The target was a DUF6876 domain-containing protein from the bacterium Crenothrix polyspora. Its site combined a helical surface, where hydrophobic side chains lay among charged ones, with an exposed strand available for backbone pairing. The binder was a 74-residue minibinder. Every structure and binding effect described here was predicted by computation, not measured.

Target sequence: MTTELTTAILSTPQGAGSNPALDDDEKQPRRLTSEQLTHELRQYTGSENWYRHGLNRKMHYTDGIKFFAENGGEQGAYWLLDLIATDTWQLLKKEAFLMVSITVKDNKADCVVDDGNGRVIKTSHITYTDLQAGIWKFYLTGDILLLPGEY

Starting binder sequence: QDELLEEVLLKILSFIRRVLYGPSSPSIEDFLKELKENEPGYELFSKEEIEEMWEQIKNRPGGYRRYSVEVKLQ

In silico complex, binder last:
């Protein structure tokens, strides 16, 4: 009987009786879990907006990438966009399409860049990150960084 | 022409990123010494332009993370 209601209220974070005065003035961000972030990213199947990267003005990114950048880790994952925009971007001189795969476990990550067909071009190791555990994949092509579902 | 400037710009930005997002917190003067020694194309930009790049990266929203990155070449 109540099964339909429980699916509609998956992420009801608020407890009743919060401290209203402090909550209004000093809201603290709550970090999405790996499962929540994965779920939200799946909703991006296209993009209405293209945002310009602040350091590499030729690179643009999609609504889904912006959501990831704002919600990855405790303080956001714009550092990863910066890494892609400065280091990975240069691989486009020889490649038409790049897939970036970040595997995060135990606050460490391995980054693999391939051509979209399994040919590995570059690997790197991130010795510390607070990005949520999991495998996060991005496409970089045609001066745009995007989620696979937005391709 | 524009391709050279873009290439050098991205190298300087990448260097600033590695320094500011790395484990140490050097002064801008220490950074400028390291830049001169490691990125000879820096002369394509004024000191003021490089200082502005530094401040932009330092002050990026959501950019002050504590992380270390190692890059392994294939």

In the starting model, the binder's first helix lay across target Leu55, Asn56 and the helix running from Trp79 to Asp87, while its C-terminal segment paired with the target strand from Thr123 to Thr127. Each mutant was made from, and compared with, the baseline, meaning the best design so far.

The first mutant combined Leu10Asn in the first helix with Ile57Met in the third, and was predicted to bind more weakly. Binder Leu10 had rested against target Asn56, and Ile57 against target Leu55. The mutant could not be placed reliably, so its contacts were unknown, but a smaller, polar asparagine plausibly covered this surface less well than leucine.

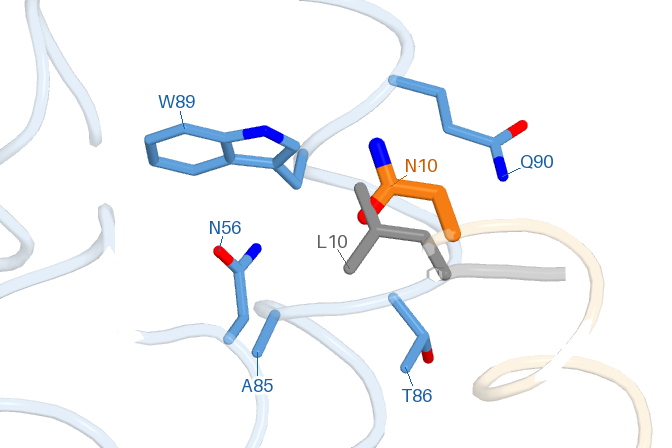
Leu10Asn near target Asn56, Thr86 and Trp89, with the old side chain in gray, the new one in orange and target residues in blue. The close-ups each come from a single predicted structure, whose polar contacts are dashed; the description keeps to bonds found in a majority of the models.

Arg65Tyr, Ser68Tyr and Val71Gln, in and around the binder's strand, together ranked worse. Arg65 had no lasting partner, whereas Ser68 had hydrogen-bonded through the backbone with target Thr127 and Val71 had leaned on target Ser124. No dependable complex emerged; the larger side chains at 68 and 71 may have crowded the paired strands.

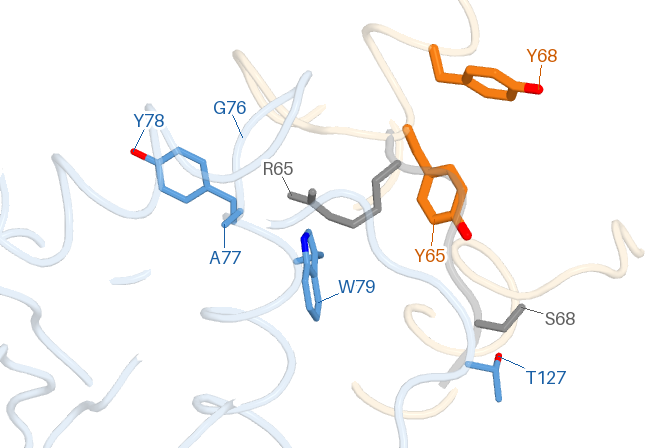
Ser68Tyr and Arg65Tyr beside target Tyr78, Trp79 and Thr127.

In the binder's C-terminal loop, Glu70Leu with Lys72Phe was computed to be unfavorable. The original residues had formed backbone hydrogen bonds with target His125 and Thr123, respectively. Such bonds need no hydrophobic side chain, so the added bulk may have offered little, although the mutant's arrangement remained uncertain.

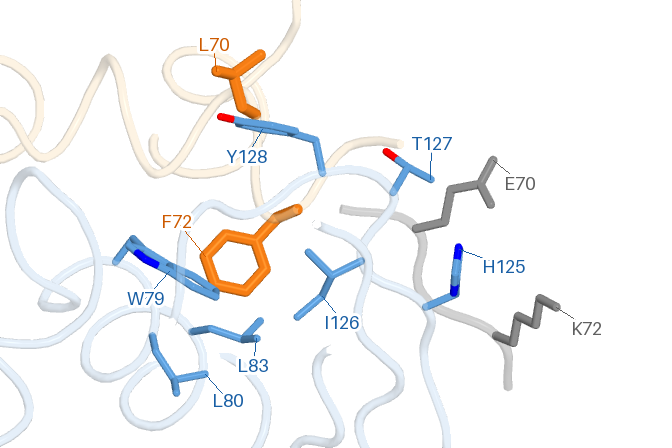
Lys72Phe and Glu70Leu with target Leu83, His125 and Ile126.

A mutant carrying Glu7Leu, Arg18Lys, Ser68Val and Glu70Val ranked worse. On the first helix, Glu7 had formed a salt bridge with target Lys93 and Arg18 with target Asp87, while binder residues 68 and 70 had paired with the target strand. Leucine cannot form a salt bridge, but without a trustworthy model that was only one possible cause.

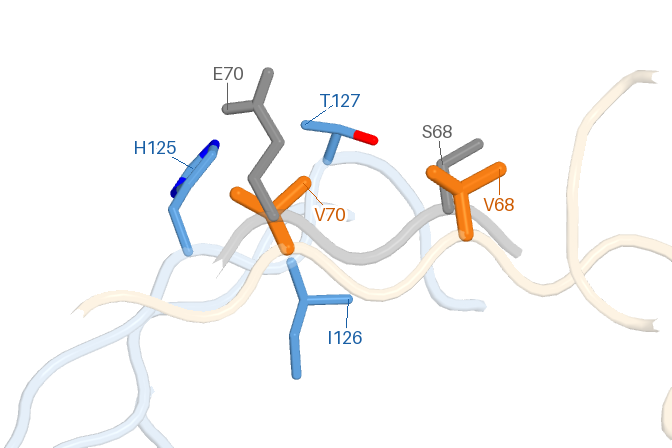
Ser68Val and Glu70Val along target His125, Ile126 and Thr127.

Pairing Pro61Gly with Tyr67Met was predicted to weaken binding. Pro61, in a binder loop, had grazed target Tyr78, and Tyr67 on the strand had packed against target Trp79 and Tyr128. The new contacts could not be established. Glycine may have loosened the loop, or this arrangement may have needed the aromatic ring.

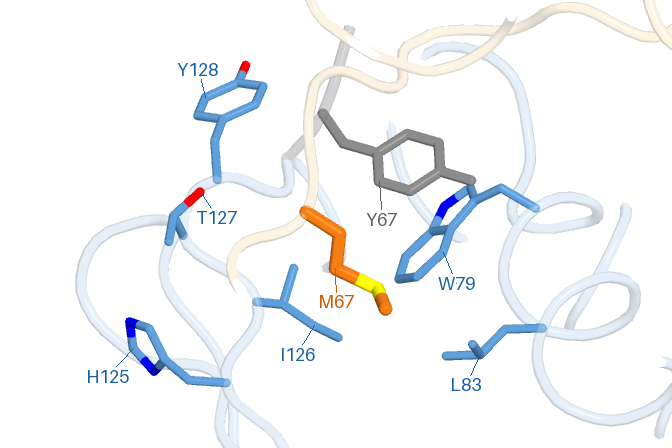
Tyr67Met near target Trp79, Leu83 and Tyr128.

Gln56Leu in the third helix, together with Gln74Asn at the C-terminus, was predicted to strengthen binding. Gln56 had made no stable contact, but leucine reached target Leu55, a hydrophobic match that probably helped. Asn74 gave up the glutamine's faint contacts around target Ile121. The binder also shifted: its Tyr21 packed against target Asp82, Ser68 lost its backbone pairing with target Thr127, and Val69 left target Ile126. This mutant became the baseline.

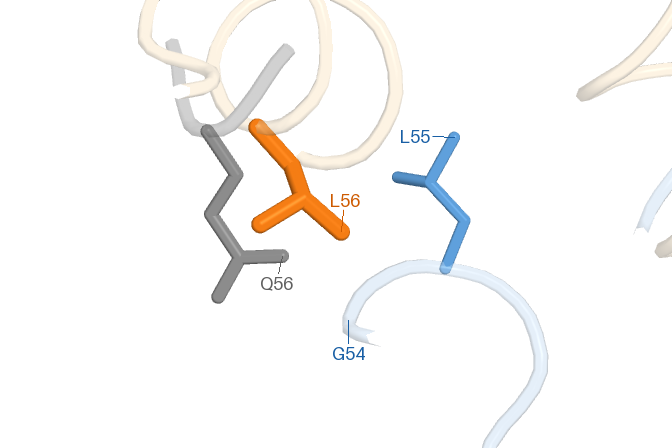
Gln56Leu beside target Gly54 and Leu55.

With Glu7Arg and Arg60Lys, the design ranked far worse. Binder Glu7 had been salt-bridged to target Lys93, and loop residue Arg60 had lain against target Leu55 while bridging to Asp82. Modelling gave no clear placement. Arginine at 7 would be expected to repel the target's lysine, and lysine at 60 lacks arginine's broad, flat group for engaging a carboxylate.

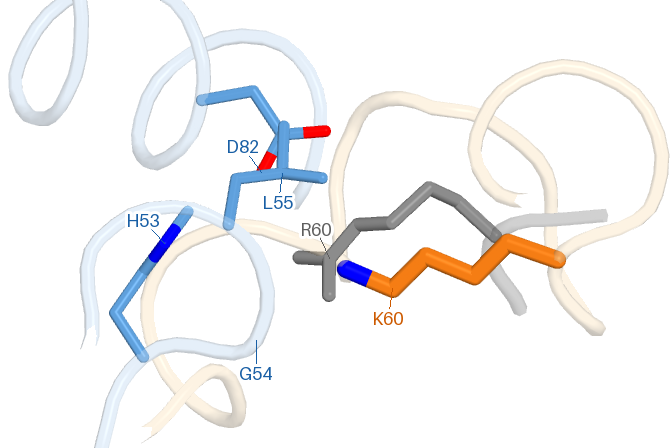
Arg60Lys with target His53, Leu55 and Asp82.

The loop mutations Pro61Arg, Glu70Trp and Leu73Lys were computed to be strongly unfavorable. Binder Pro61 had only brushed target Tyr78, while Glu70 and Leu73 had both rested on target Ser124. Replacing Glu70 removed a negative charge close to target Asp87, but the bulky tryptophan or the new positive charges may have cost more. The model was too uncertain to tell.

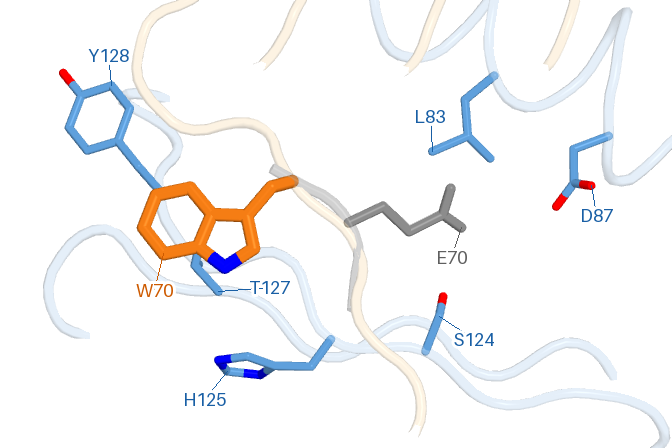
Glu70Trp near target Asp87, Ser124 and His125.

Weaker binding was predicted for Glu6Ser, Leu10Val and Glu70Thr. Binder Glu6 had formed a salt bridge with target Lys58, Leu10 had packed against target Asn56 and Trp89, and Glu70 had touched target Ser124. The mutant's position was unresolved, but the shorter side chains on the helix probably fell short of their partners.

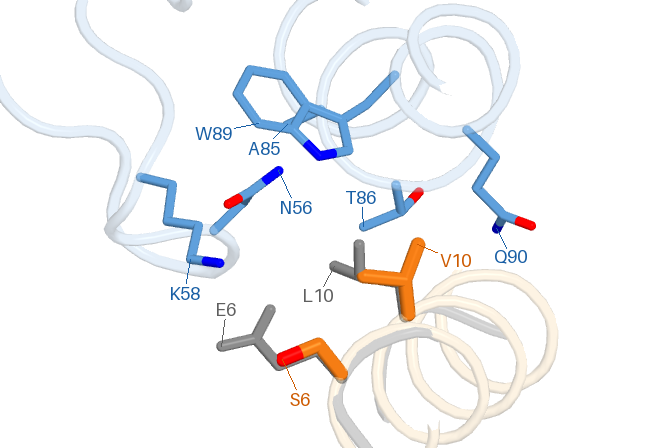
Leu10Val and Glu6Ser with target Asn56, Lys58 and Trp89.

Leu10Met, Leu13Gln, Arg17Glu and Ser68Gly together ranked worse. Binder Arg17 had lain over target Asp82 and Leu83 and hydrogen-bonded to Thr86, so glutamate there would likely face an acidic neighbor. Also at stake were Leu10's packing, Leu13's light contact with target Leu55 and Ser68's contacts with target Trp79 and Tyr128. No reliable structure was available to separate these effects.

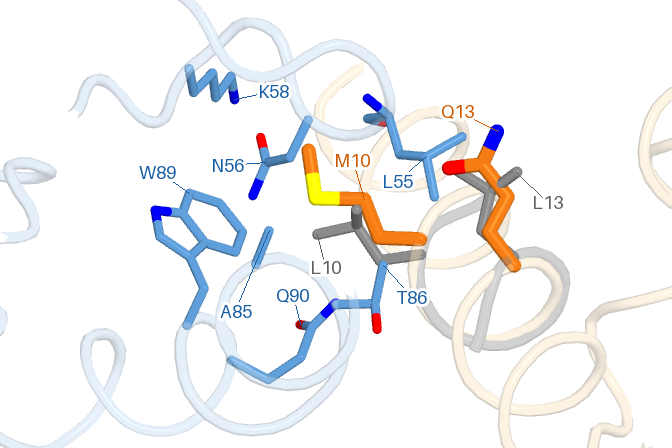
Leu10Met and Leu13Gln near target Leu55, Asn56 and Thr86.

The mutant with Arg17Leu, Pro61Lys, Val69Ile and Lys72Thr was predicted to bind far more tightly. Leu17 gave up arginine's hydrogen bond and packed against target Leu55, Asp82 and Thr86, suggesting that this spot suited a compact hydrophobic residue despite the nearby acids. Ile69 met target Trp79, where valine had paired with target Thr127. Thr72 turned a glancing contact into backbone pairing with target His125, and Lys61 had no regular partner.

The binder shifted again, bringing its Lys11 onto target Gln90 and moving its Leu56 from target Leu55 to Gln14. No single mutation could be credited, and all four entered the baseline.

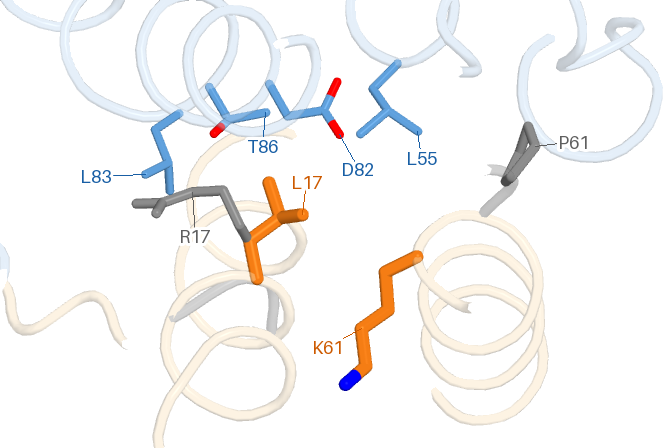
Arg17Leu and Pro61Lys, shown with target Leu55, Asp82, Leu83 and Thr86.

Combining Leu10Phe, Phe45Trp, Leu56Phe and Arg60Ser was predicted to weaken binding greatly. Binder Leu10 had contacted target Asn56 and Trp89, Phe45 target Thr2, and Leu56 the target's own Leu10 and Gln14. Larger rings may not have fitted, and serine could not reproduce Arg60's salt bridge to target Asp82. Neither idea could be checked, because the complex was poorly defined.

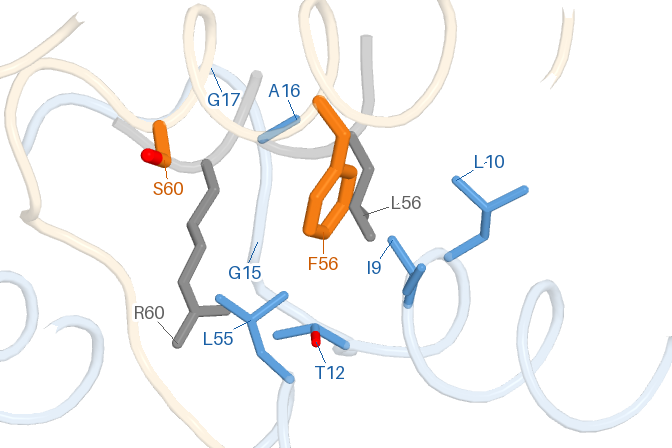
Arg60Ser and Leu56Phe near target Ile9, Leu10 and Leu55.

Ser14Tyr, Leu17Tyr, Glu43Gln and Tyr64Phe ranked far worse as a set. Both new tyrosines reached target Leu83, and Tyr17 hydrogen-bonded to target Asp82, while loop residues Gln43 and Phe64 made no persistent contact. However, binder Tyr21 lost its packing on target Trp79 and its hydrogen bond to Asp82, and binder Leu56 left target Gln14. The new rings apparently gained contacts at the expense of existing ones.

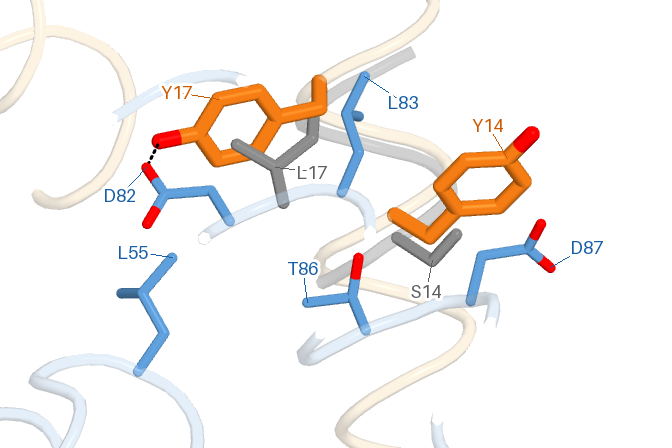
Leu17Tyr and Ser14Tyr with target Asp82, Leu83, Thr86 and Asp87.

Tyr67Met, this time alone, was computed to be favorable and was carried forward. Tyrosine had by now moved onto target Gln75, whereas the flexible methionine settled against target Trp79. Binder Gly62 gained backbone pairing with target Tyr78, and binder Leu10 and Leu13 gained packing, although Tyr21 lost its hold on target Trp79 and Asp82. The earlier result with this mutation may therefore have reflected either the accompanying Pro61Gly or the different binding geometry.

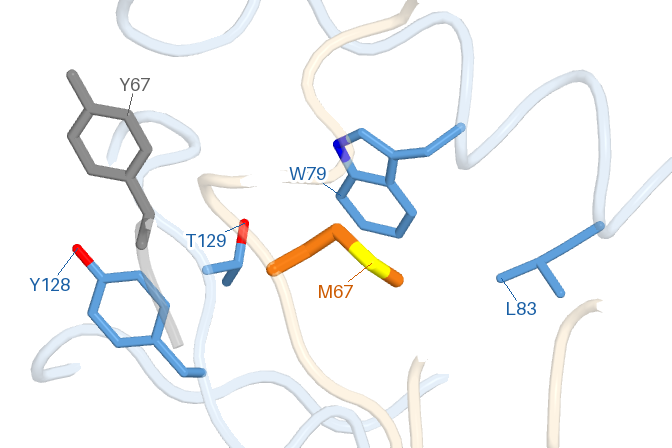
Tyr67Met beside target Trp79, Tyr128 and Thr129.

Gly62Ser, Val71Thr and Leu73Ile, all in binder loops, ranked better and joined the baseline. Ser62 kept glycine's backbone hydrogen bonds with target Tyr78 and Trp79 and added packing against both. Ile73 paired with the backbone of target Thr123, which leucine had only skimmed, while position 71 had no consistent contact before or after. Binder Tyr21 also returned to target Trp79. Firmer anchoring on either side of the binder's strand was a plausible explanation.

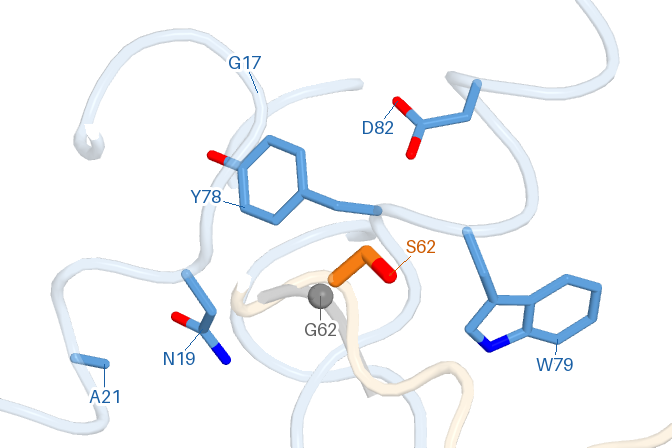
Gly62Ser near target Asn19, Tyr78 and Trp79.

On the first helix, Leu9Arg was predicted to weaken binding. Leucine had packed against target Leu5 and Ile9, whereas arginine hydrogen-bonded to the backbone of target Leu55. Binder Glu7 and Leu56 gained contacts, but Glu6 lost its salt bridge to target Lys58, and binder Leu5 and Leu13 lost packing. The gains apparently did not repay leaving the hydrophobic patch on the target's N-terminal helix.

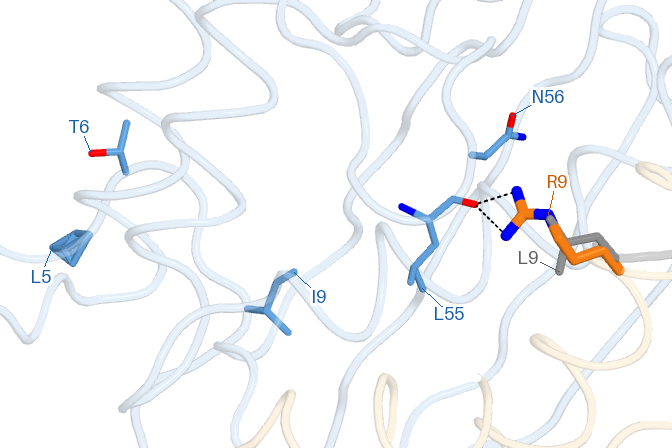
Leu9Arg with target Leu5, Ile9 and Leu55.

The best design was thus the baseline that followed Gly62Ser, Val71Thr and Leu73Ile, which also carried Arg17Leu, Gln56Leu, Pro61Lys, Tyr67Met, Val69Ile, Lys72Thr and Gln74Asn. It ranked far better than the start, and its interface was predicted with confidence.

Final binder sequence: QDELLEEVLLKILSFILRVLYGPSSPSIEDFLKELKENEPGYELFSKEEIEEMWELIKNRKSGYRRMSIETTIN

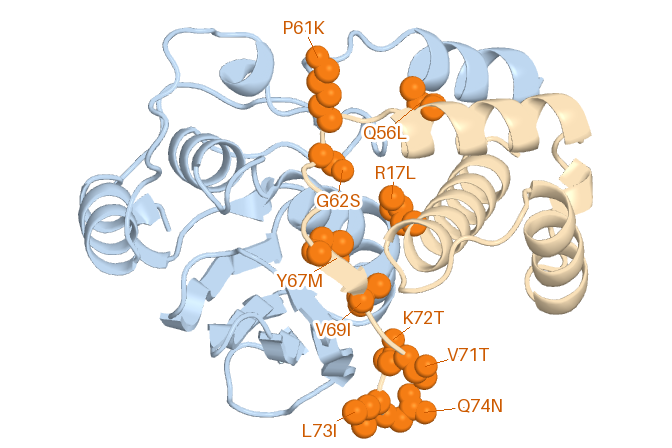
The whole final complex, with the target in pale blue, the binder in pale orange and side chains that differ from the start as orange spheres.

Against this target, the predictions favored medium-sized aliphatic side chains on the binder's helices: Leu10 against target Asn56 and Thr86; Leu13, Leu17 and Ile57 around target Leu55; and Leu9 and Leu56 on the target's N-terminal helix. Around that core they favored keeping complementary charges, with binder Glu6, Glu7 and Arg60 facing target Lys58, Lys93 and Asp82, respectively. Target Trp79 was best covered by the binder's aromatic Tyr21, small Ser62 and flexible Met67, while binder residues 68, 70 and 73 held the target strand mainly through their backbones.

The predictions disfavored arginine at binder position 9. With less certainty, because the mutations came in groups, they also argued against replacing Leu10, putting aromatic rings at 14, 17 or 56, adding bulky side chains at 68, 70 or 72, and disturbing the salt bridges made by Glu6, Glu7 and Arg60.